The target is the serine protein kinase RIO from Nitrososphaerota, possibly just one domain of it.

Target sequence: MEFESISELKKLLAQNYKIEKVEPRMFTSDAEVNIVRVTLASTDGKTKTIKAYREESHALREFIRNLH

Starting binder: MSKISRKEFKKELLNIYDSIVEKYPLDAEEIEKYLNKKLKEVEKKFKLSKKQKKKIKIMREAVKSFKEQFKENPDERKELYEDFLDALKIFIED

Structure prediction before any mutation:
Amino acid sequence: MEFESISELKKLLAQNYKIEKVEPRMFTSDAEVNIVRVTLASTDGKTKTIKAYREESHALREFIRNLH
Amino acid sequence: MSKISRKEFKKELLNIYDSIVEKYPLDAEEIEKYLNKKLKEVEKKFKLSKKQKKKIKIMREAVKSFKEQFKENPDERKELYEDFLDALKIFIED
Repeated sequence: MEFESISELKKLLAQNYKIEKVEPRMFTSDAEVNIVRVTLASTDGKTKTIKAYREESHALREFIRNLH
Repeated sequence: MSKISRKEFKKELLNIYDSIVEKYPLDAEEIEKYLNKKLKEVEKKFKLSKKQKKKIKIMREAVKSFKEQFKENPDERKELYEDFLDALKIFIED
């Protein structure tokens, strides 16, 4: 089953949104309290934000890293 | 000192979380002071399992890191505060 944040990212990319910023925040050394915030922008200036936590944050970051 | 169920422990932590949100918006120093005080009270009031004790330890580590990052990143304080609270709540509810 695919994480909801990854599904949402794919939908926005398909709508010509581009990833503008990827902001990970780690509050513990083992990343048990964490978030990643991904900001996307469209060509018409709309912005969207995707947030993911814990294991989903790691999966989302890995997915973005592998987009190329 | 009485045992506390998983459900009641989560409720105790969420009550503390809600108080932080109400009382100390954007105040990393007071958030850390309050959280550590209330977590200590929970540890004194209840006989906690190993898992519950570990969860409290992790919460203490998290708020310390949040305060340090809040202090070092003045341009991002609102986002850091919101991100910390979001991440903490998800952790508590886990």

Every structure and binding effect here is a model's prediction, not an experimental finding.

## Candidate 1

The starting binder, our first reference, gets two swaps: F91->Q and D94->Q. F91 rests against the target's E32 and V33, while D94 forms a salt bridge with its R54. The predicted verdict is detrimental.

Q91 finds no lasting contact, and Q94 only grazes R54. The binder's A62 and A87 also leave V33, so poorer coverage of this greasy side chain may outweigh the salt bridges gained elsewhere.

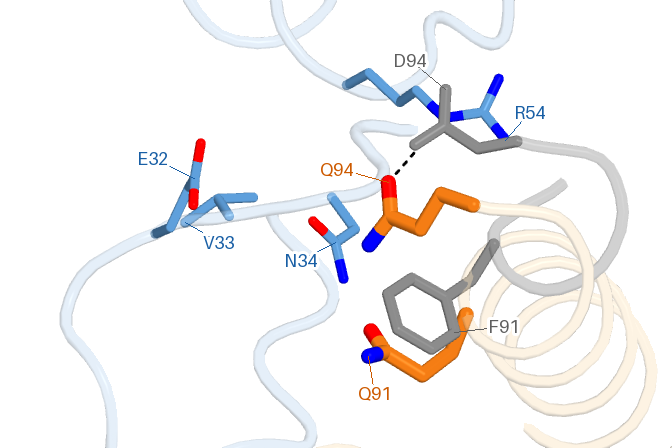
F91->Q and D94->Q beside target E32, V33 and R54, with old side chains gray, new ones orange and target residues blue. Throughout, dashed lines are the polar contacts of just the one model drawn; the text counts only contacts that most of the models share.

## Candidate 2

Next come E79->Q and A87->L. E79 touches the target's R37, and A87 nestles against its F27, V33 and N34. The prediction is a severely impaired binder.

The model cannot place it with confidence. Leucine may be too large for the alanine's niche, though the swaps aren't tested separately.

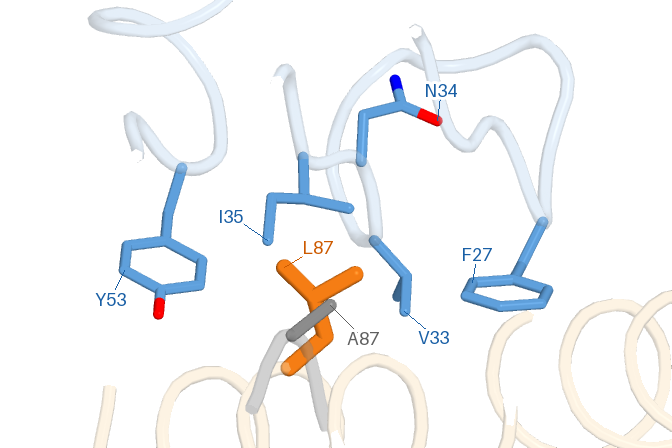
A87->L among target F27, V33, N34, I35 and Y53.

## Candidate 3

M59->Y changes a residue with no stable target contact, and D94->A removes the acid paired with the target's R54. The model expects binding to rise, and this becomes the reference.

A94 still touches R54, Y59 makes no lasting contact, and the binder's S65 gains a hydrogen bond to the backbone of target F27. The salt bridge looks dispensable, perhaps because exposed charges are already well satisfied by water.

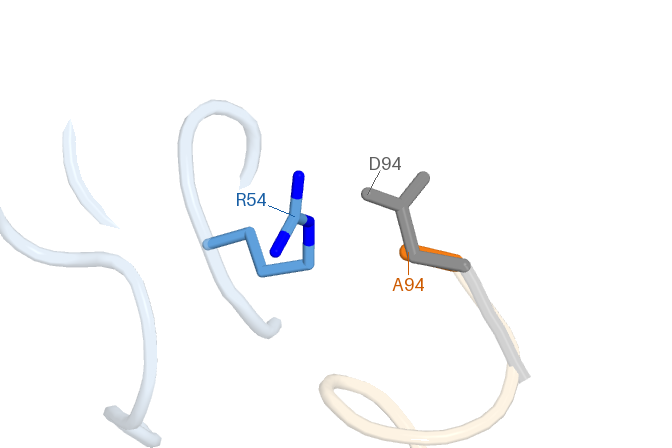
D94->A next to target R54.

## Candidate 4

A62->S and F91->E alter two residues lying against the target's V33, with F91 also touching E32. Together they greatly weaken predicted binding.

S62 makes only glancing contacts. E91 pairs with target R54 but brings its negative charge close to E32, and the binder's E61 loses its hydrogen bonds to target S29. Polar groups crowding V33 and repulsion from E32 are both plausible costs.

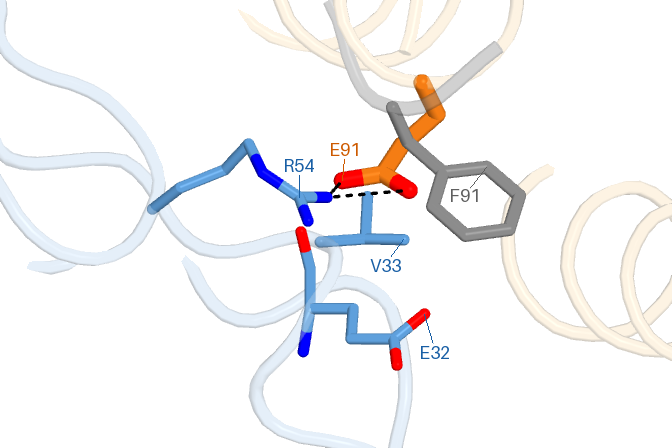
F91->E beside target E32, V33 and R54.

## Candidate 5

Here the swaps are F84->W and L88->D. F84 leans on the target's F27, while L88 just brushes V33. The binder's predicted hold is essentially unchanged, so the reference stays.

W84 keeps the F27 contact, and D88 remains marginal. Position 84 apparently has room for a larger ring, and 88 seems peripheral enough to accept a charge.

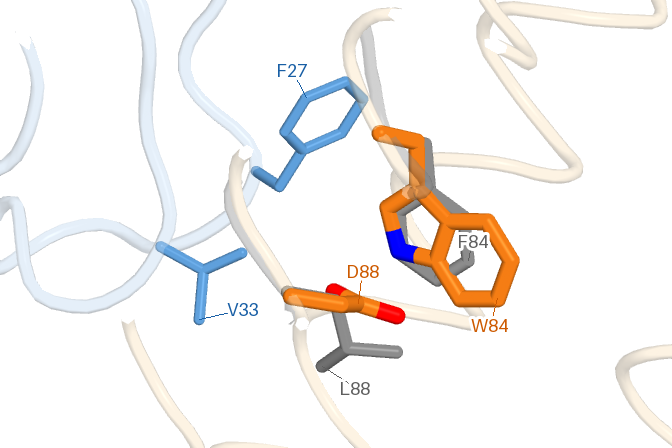
F84->W and L88->D near target F27 and V33.

## Candidate 6

L88->I and F91->T revisit the target's E32 and V33: L88 skims the valine, and F91 contacts both. The computed verdict is strongly detrimental.

I88 now meets V33 properly, and T91 hydrogen-bonds to E32's backbone. But the binder's L80 and A87 both lose target F27, suggesting that the local gains come with a poorer fit along their helix.

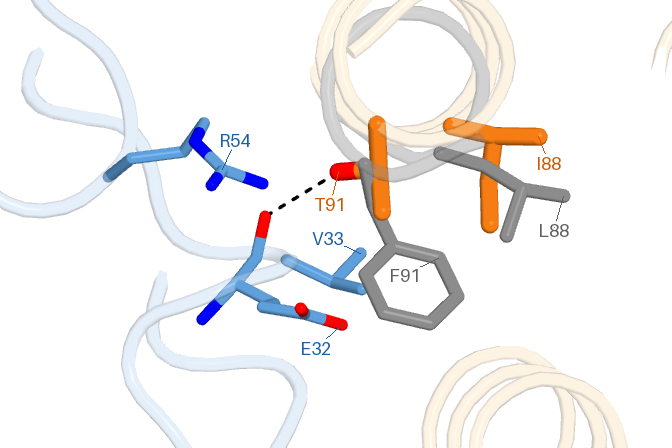
L88->I and F91->T near target E32, V33 and R54.

## Candidate 7

This candidate combines I58->S, F66->Y and L80->Q. On the target, I58 touches E32, F66 touches F27, and L80 spans R25 and F27. It comes out as a much poorer binder in the prediction.

No reliable binding arrangement emerges. Each swap adds polarity to a hydrophobic contact, probably making it costlier to bury, but none can be singled out.

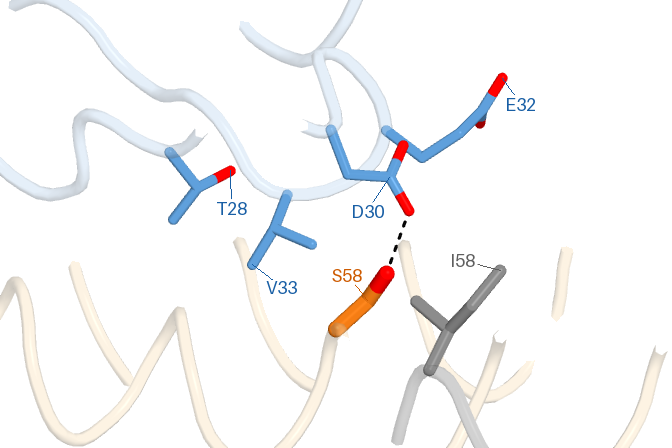
I58->S near target T28, D30, E32 and V33.

## Candidate 8

Now we have A62->N, S65->D and F84->I. A62 sits against target V33, while S65 and F84 flank F27, the serine also bonding to its backbone. The model expects binding to fall sharply.

It finds no convincing complex. Aspartate cannot normally donate a hydrogen bond as serine can, and isoleucine lacks a ring, so the setting around F27 may suffer.

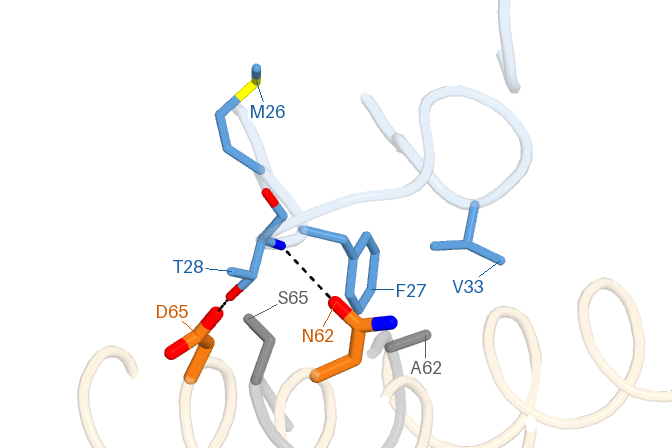
A62->N and S65->D near target M26, F27, T28 and V33.

## Candidate 9

D83->E, F84->G and A87->W all fall on the fourth helix. D83 forms salt bridges with target R25 and R37, F84 touches F27, and A87 fits among F27, V33, N34 and I35. The swaps weaken predicted binding drastically.

The binder's position becomes uncertain. Tryptophan probably overfills alanine's space, while glycine removes a contact and tends to destabilize helices.

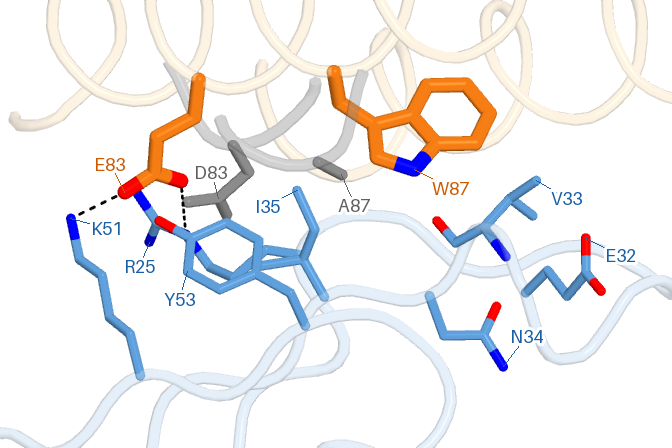
D83->E and A87->W near target R25, V33, N34, I35 and Y53.

## Candidate 10

The swaps are E76->I, F84->Y and F91->M. E76 pairs with the target's R25, F84 meets F27, and F91 covers E32 and V33. The modelled hold loosens.

Y84 and M91 keep those contacts, but I76 hardly reaches R25, and the binder's S65 loses its bond to F27's backbone. Those lost polar interactions could explain the decline.

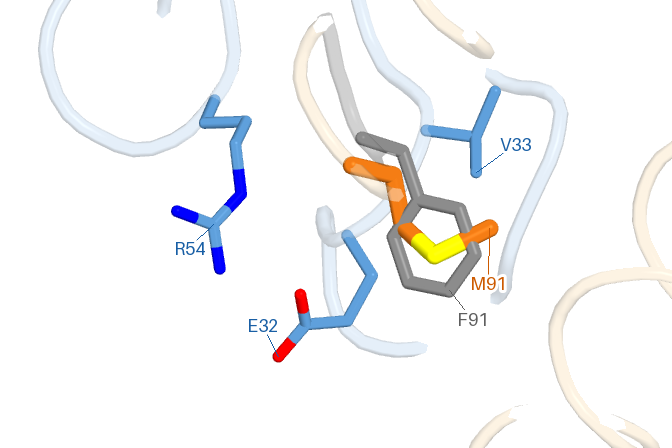
F91->M beside target E32, V33 and R54.

## Candidate 11

E79->Q returns, this time with I90->P. In the reference, E79 lies near the target's similarly charged E23, and I90 rests on its Y53 and R54. The predicted verdict is beneficial, and both swaps carry forward.

Q79 touches target R37, and P90 keeps only Y53. Removing the repulsion plausibly helps, while proline may be tolerable so near the helix's end. This also points to A87->L as the likelier problem in candidate 2.

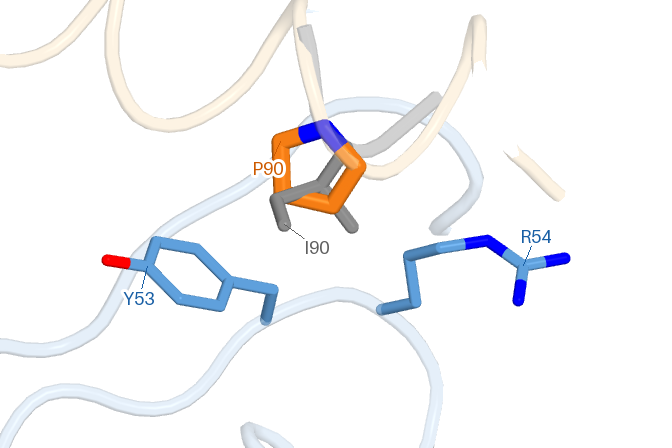
I90->P beside target Y53 and R54.

## Candidate 12

E22->K and E93->L change binder residues without steady target contacts. They accompany L80->I, where leucine touches target R25 and F27. The model sees an improved binder, and the reference takes all three.

I80 retains only R25, which gains a hydrogen bond from the binder's Q69. K22 and L93 remain uninvolved. Shedding acids might suit the target's acidic patches, but the contacts don't settle the cause.

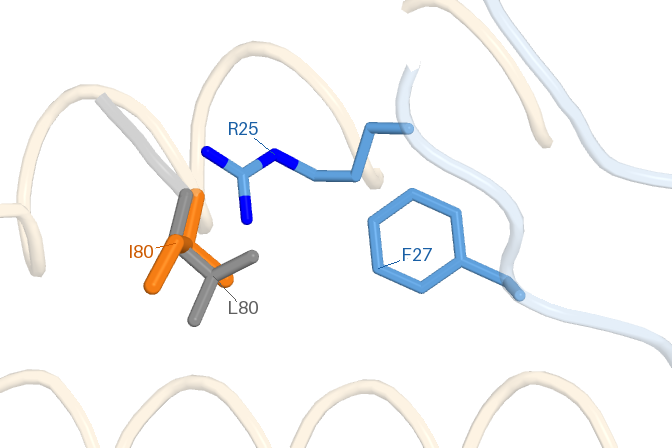
L80->I beside target R25 and F27.

## Candidate 13

Q79->E restores the original acid where glutamine touches target R37, and F91->L replaces the ring lying on E32 and V33. Binding is expected to fall steeply.

E79 again sits near the target's E23, and L91 reaches only V33. Renewed repulsion fits candidate 11, though the lost E32 contact may contribute.

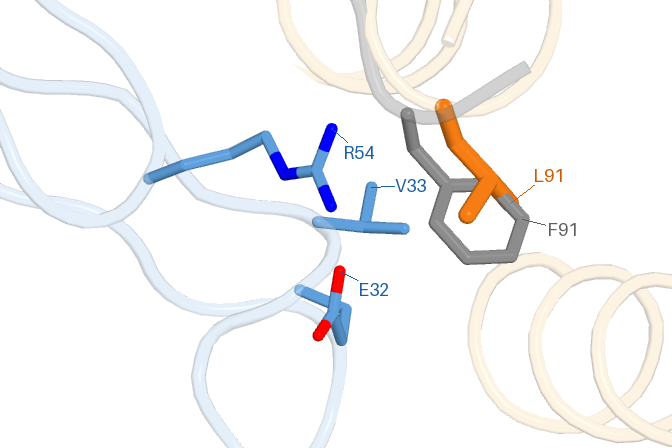
F91->L near target E32, V33 and R54.

## Candidate 14

This pair is D83->S and A94->Q. D83 bridges the target's R25 and R37 and touches F27 and I35, while A94 meets R54. The effect is to weaken predicted binding.

S83 hydrogen-bonds to R37 and Q94 to R54, and the binder's D86 picks up a salt bridge to R37. These apparently fail to replace an acid seated between two arginines.

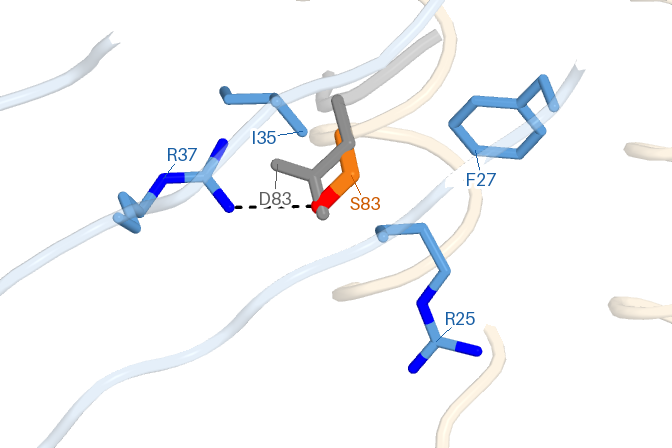
D83->S among target R25, F27, I35 and R37.

## Candidate 15

E61->K reverses the charge of a residue that touches target T28 and hydrogen-bonds to S29. With it comes A87->W, in the niche by F27 and V33. The predicted grip loosens dramatically.

The model settles on no dependable placement. Lysine cannot accept hydrogen bonds as glutamate does, and bulk at 87 is again suspect.

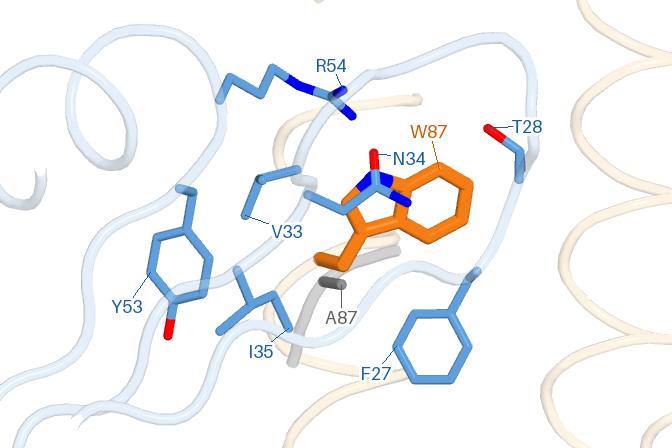
A87->W surrounded by target F27, V33, N34, I35 and Y53.

## Candidate 16

D75->G changes a loop residue with no lasting target contact, and F91->S shrinks the side chain on target E32 and V33. The computed verdict is inconsequential, and the reference stands.

S91 hydrogen-bonds to E32, while the binder's Y59 moves onto V33. That compensation may be why the ring can go here, although the contacts don't fully explain why serine fares better than threonine did.

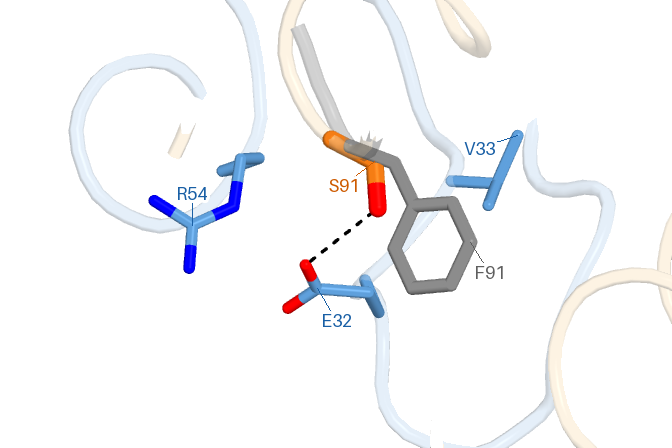
F91->S near target E32, V33 and R54.

## Candidate 17

Here are D86->F and F91->Y. D86 forms a salt bridge with target K51 and touches Y53, and F91 lies on E32 and V33. The prediction is an impaired binder.

F86 contacts the target's I35, K51 and Y53, and Y91 keeps its partners. The extra packing may not repay the lost charge pair, though tyrosine's hydroxyl could also carry a cost.

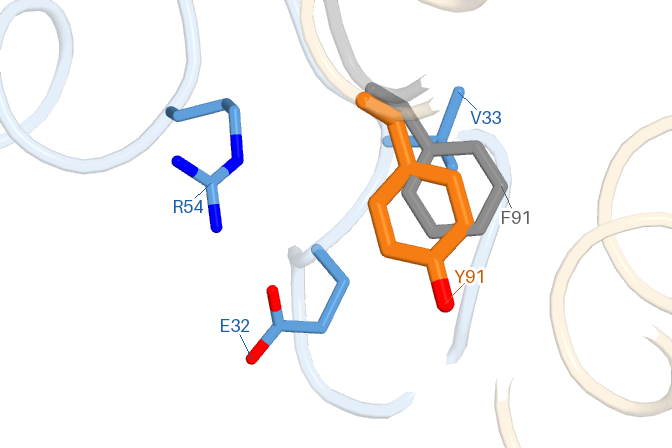
F91->Y beside target E32, V33 and R54.

## Candidate 18

D83->I and D86->V replace the acids paired with target R25, R37 and K51, while A87->I enlarges the residue beside F27 and V33. The model expects binding to plunge.

No trustworthy complex forms. The swaps probably leave positive charges unpartnered while crowding a tight space.

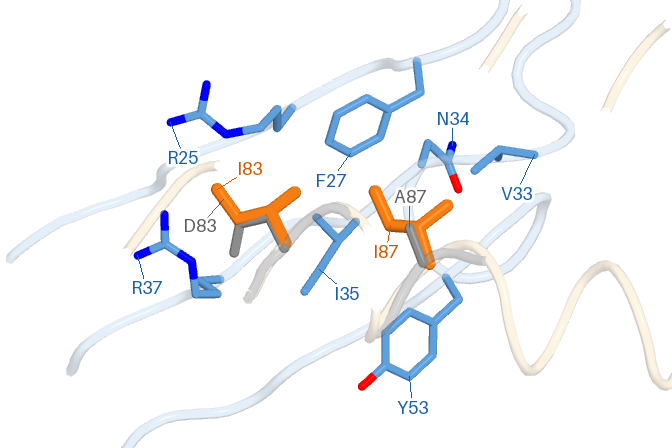
D83->I and A87->I, laid onto the reference's pose, near target R25, F27, V33, I35 and R37.

## What the target wants

The best design is candidate 12, predicted to bind far better than the start, with a confidently modelled interface. It carries E22->K, M59->Y, E79->Q, L80->I, I90->P, E93->L and D94->A.

Final sequence: MSKISRKEFKKELLNIYDSIVKKYPLDAEEIEKYLNKKLKEVEKKFKLSKKQKKKIKIYREAVKSFKEQFKENPDERKQIYEDFLDALKPFILA

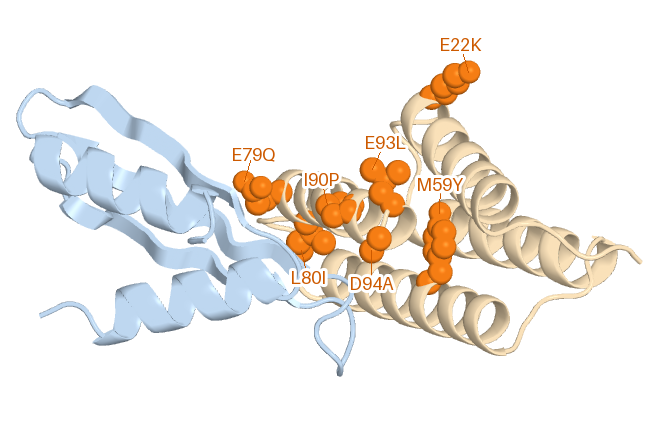
The final complex, with the target pale blue, the binder pale orange and side chains that differ from the start as orange spheres.

The predictions favor a close, largely hydrophobic fit around the target's F27 and V33. That means rings at binder positions 66 and 84, nonpolar side chains at 58 and 80, and alanines at 62 and 87. Phenylalanine is the safest choice at 91, although one serine candidate holds level.

Around that center, they favor matched polar partners: binder E61 for target S29, S65 and Q69 for the backbone at F27 and M26, E76 and D83 for R25, D83 also for R37, and D86 for K51. The salt bridge to target R54 appears optional.

The things to avoid are bulk at binder position 87, removal of the acids at 83 and 86, and acids at 79 or 91, which approach the target's E23 and E32. Since every candidate combines swaps, these single-position preferences remain inferences.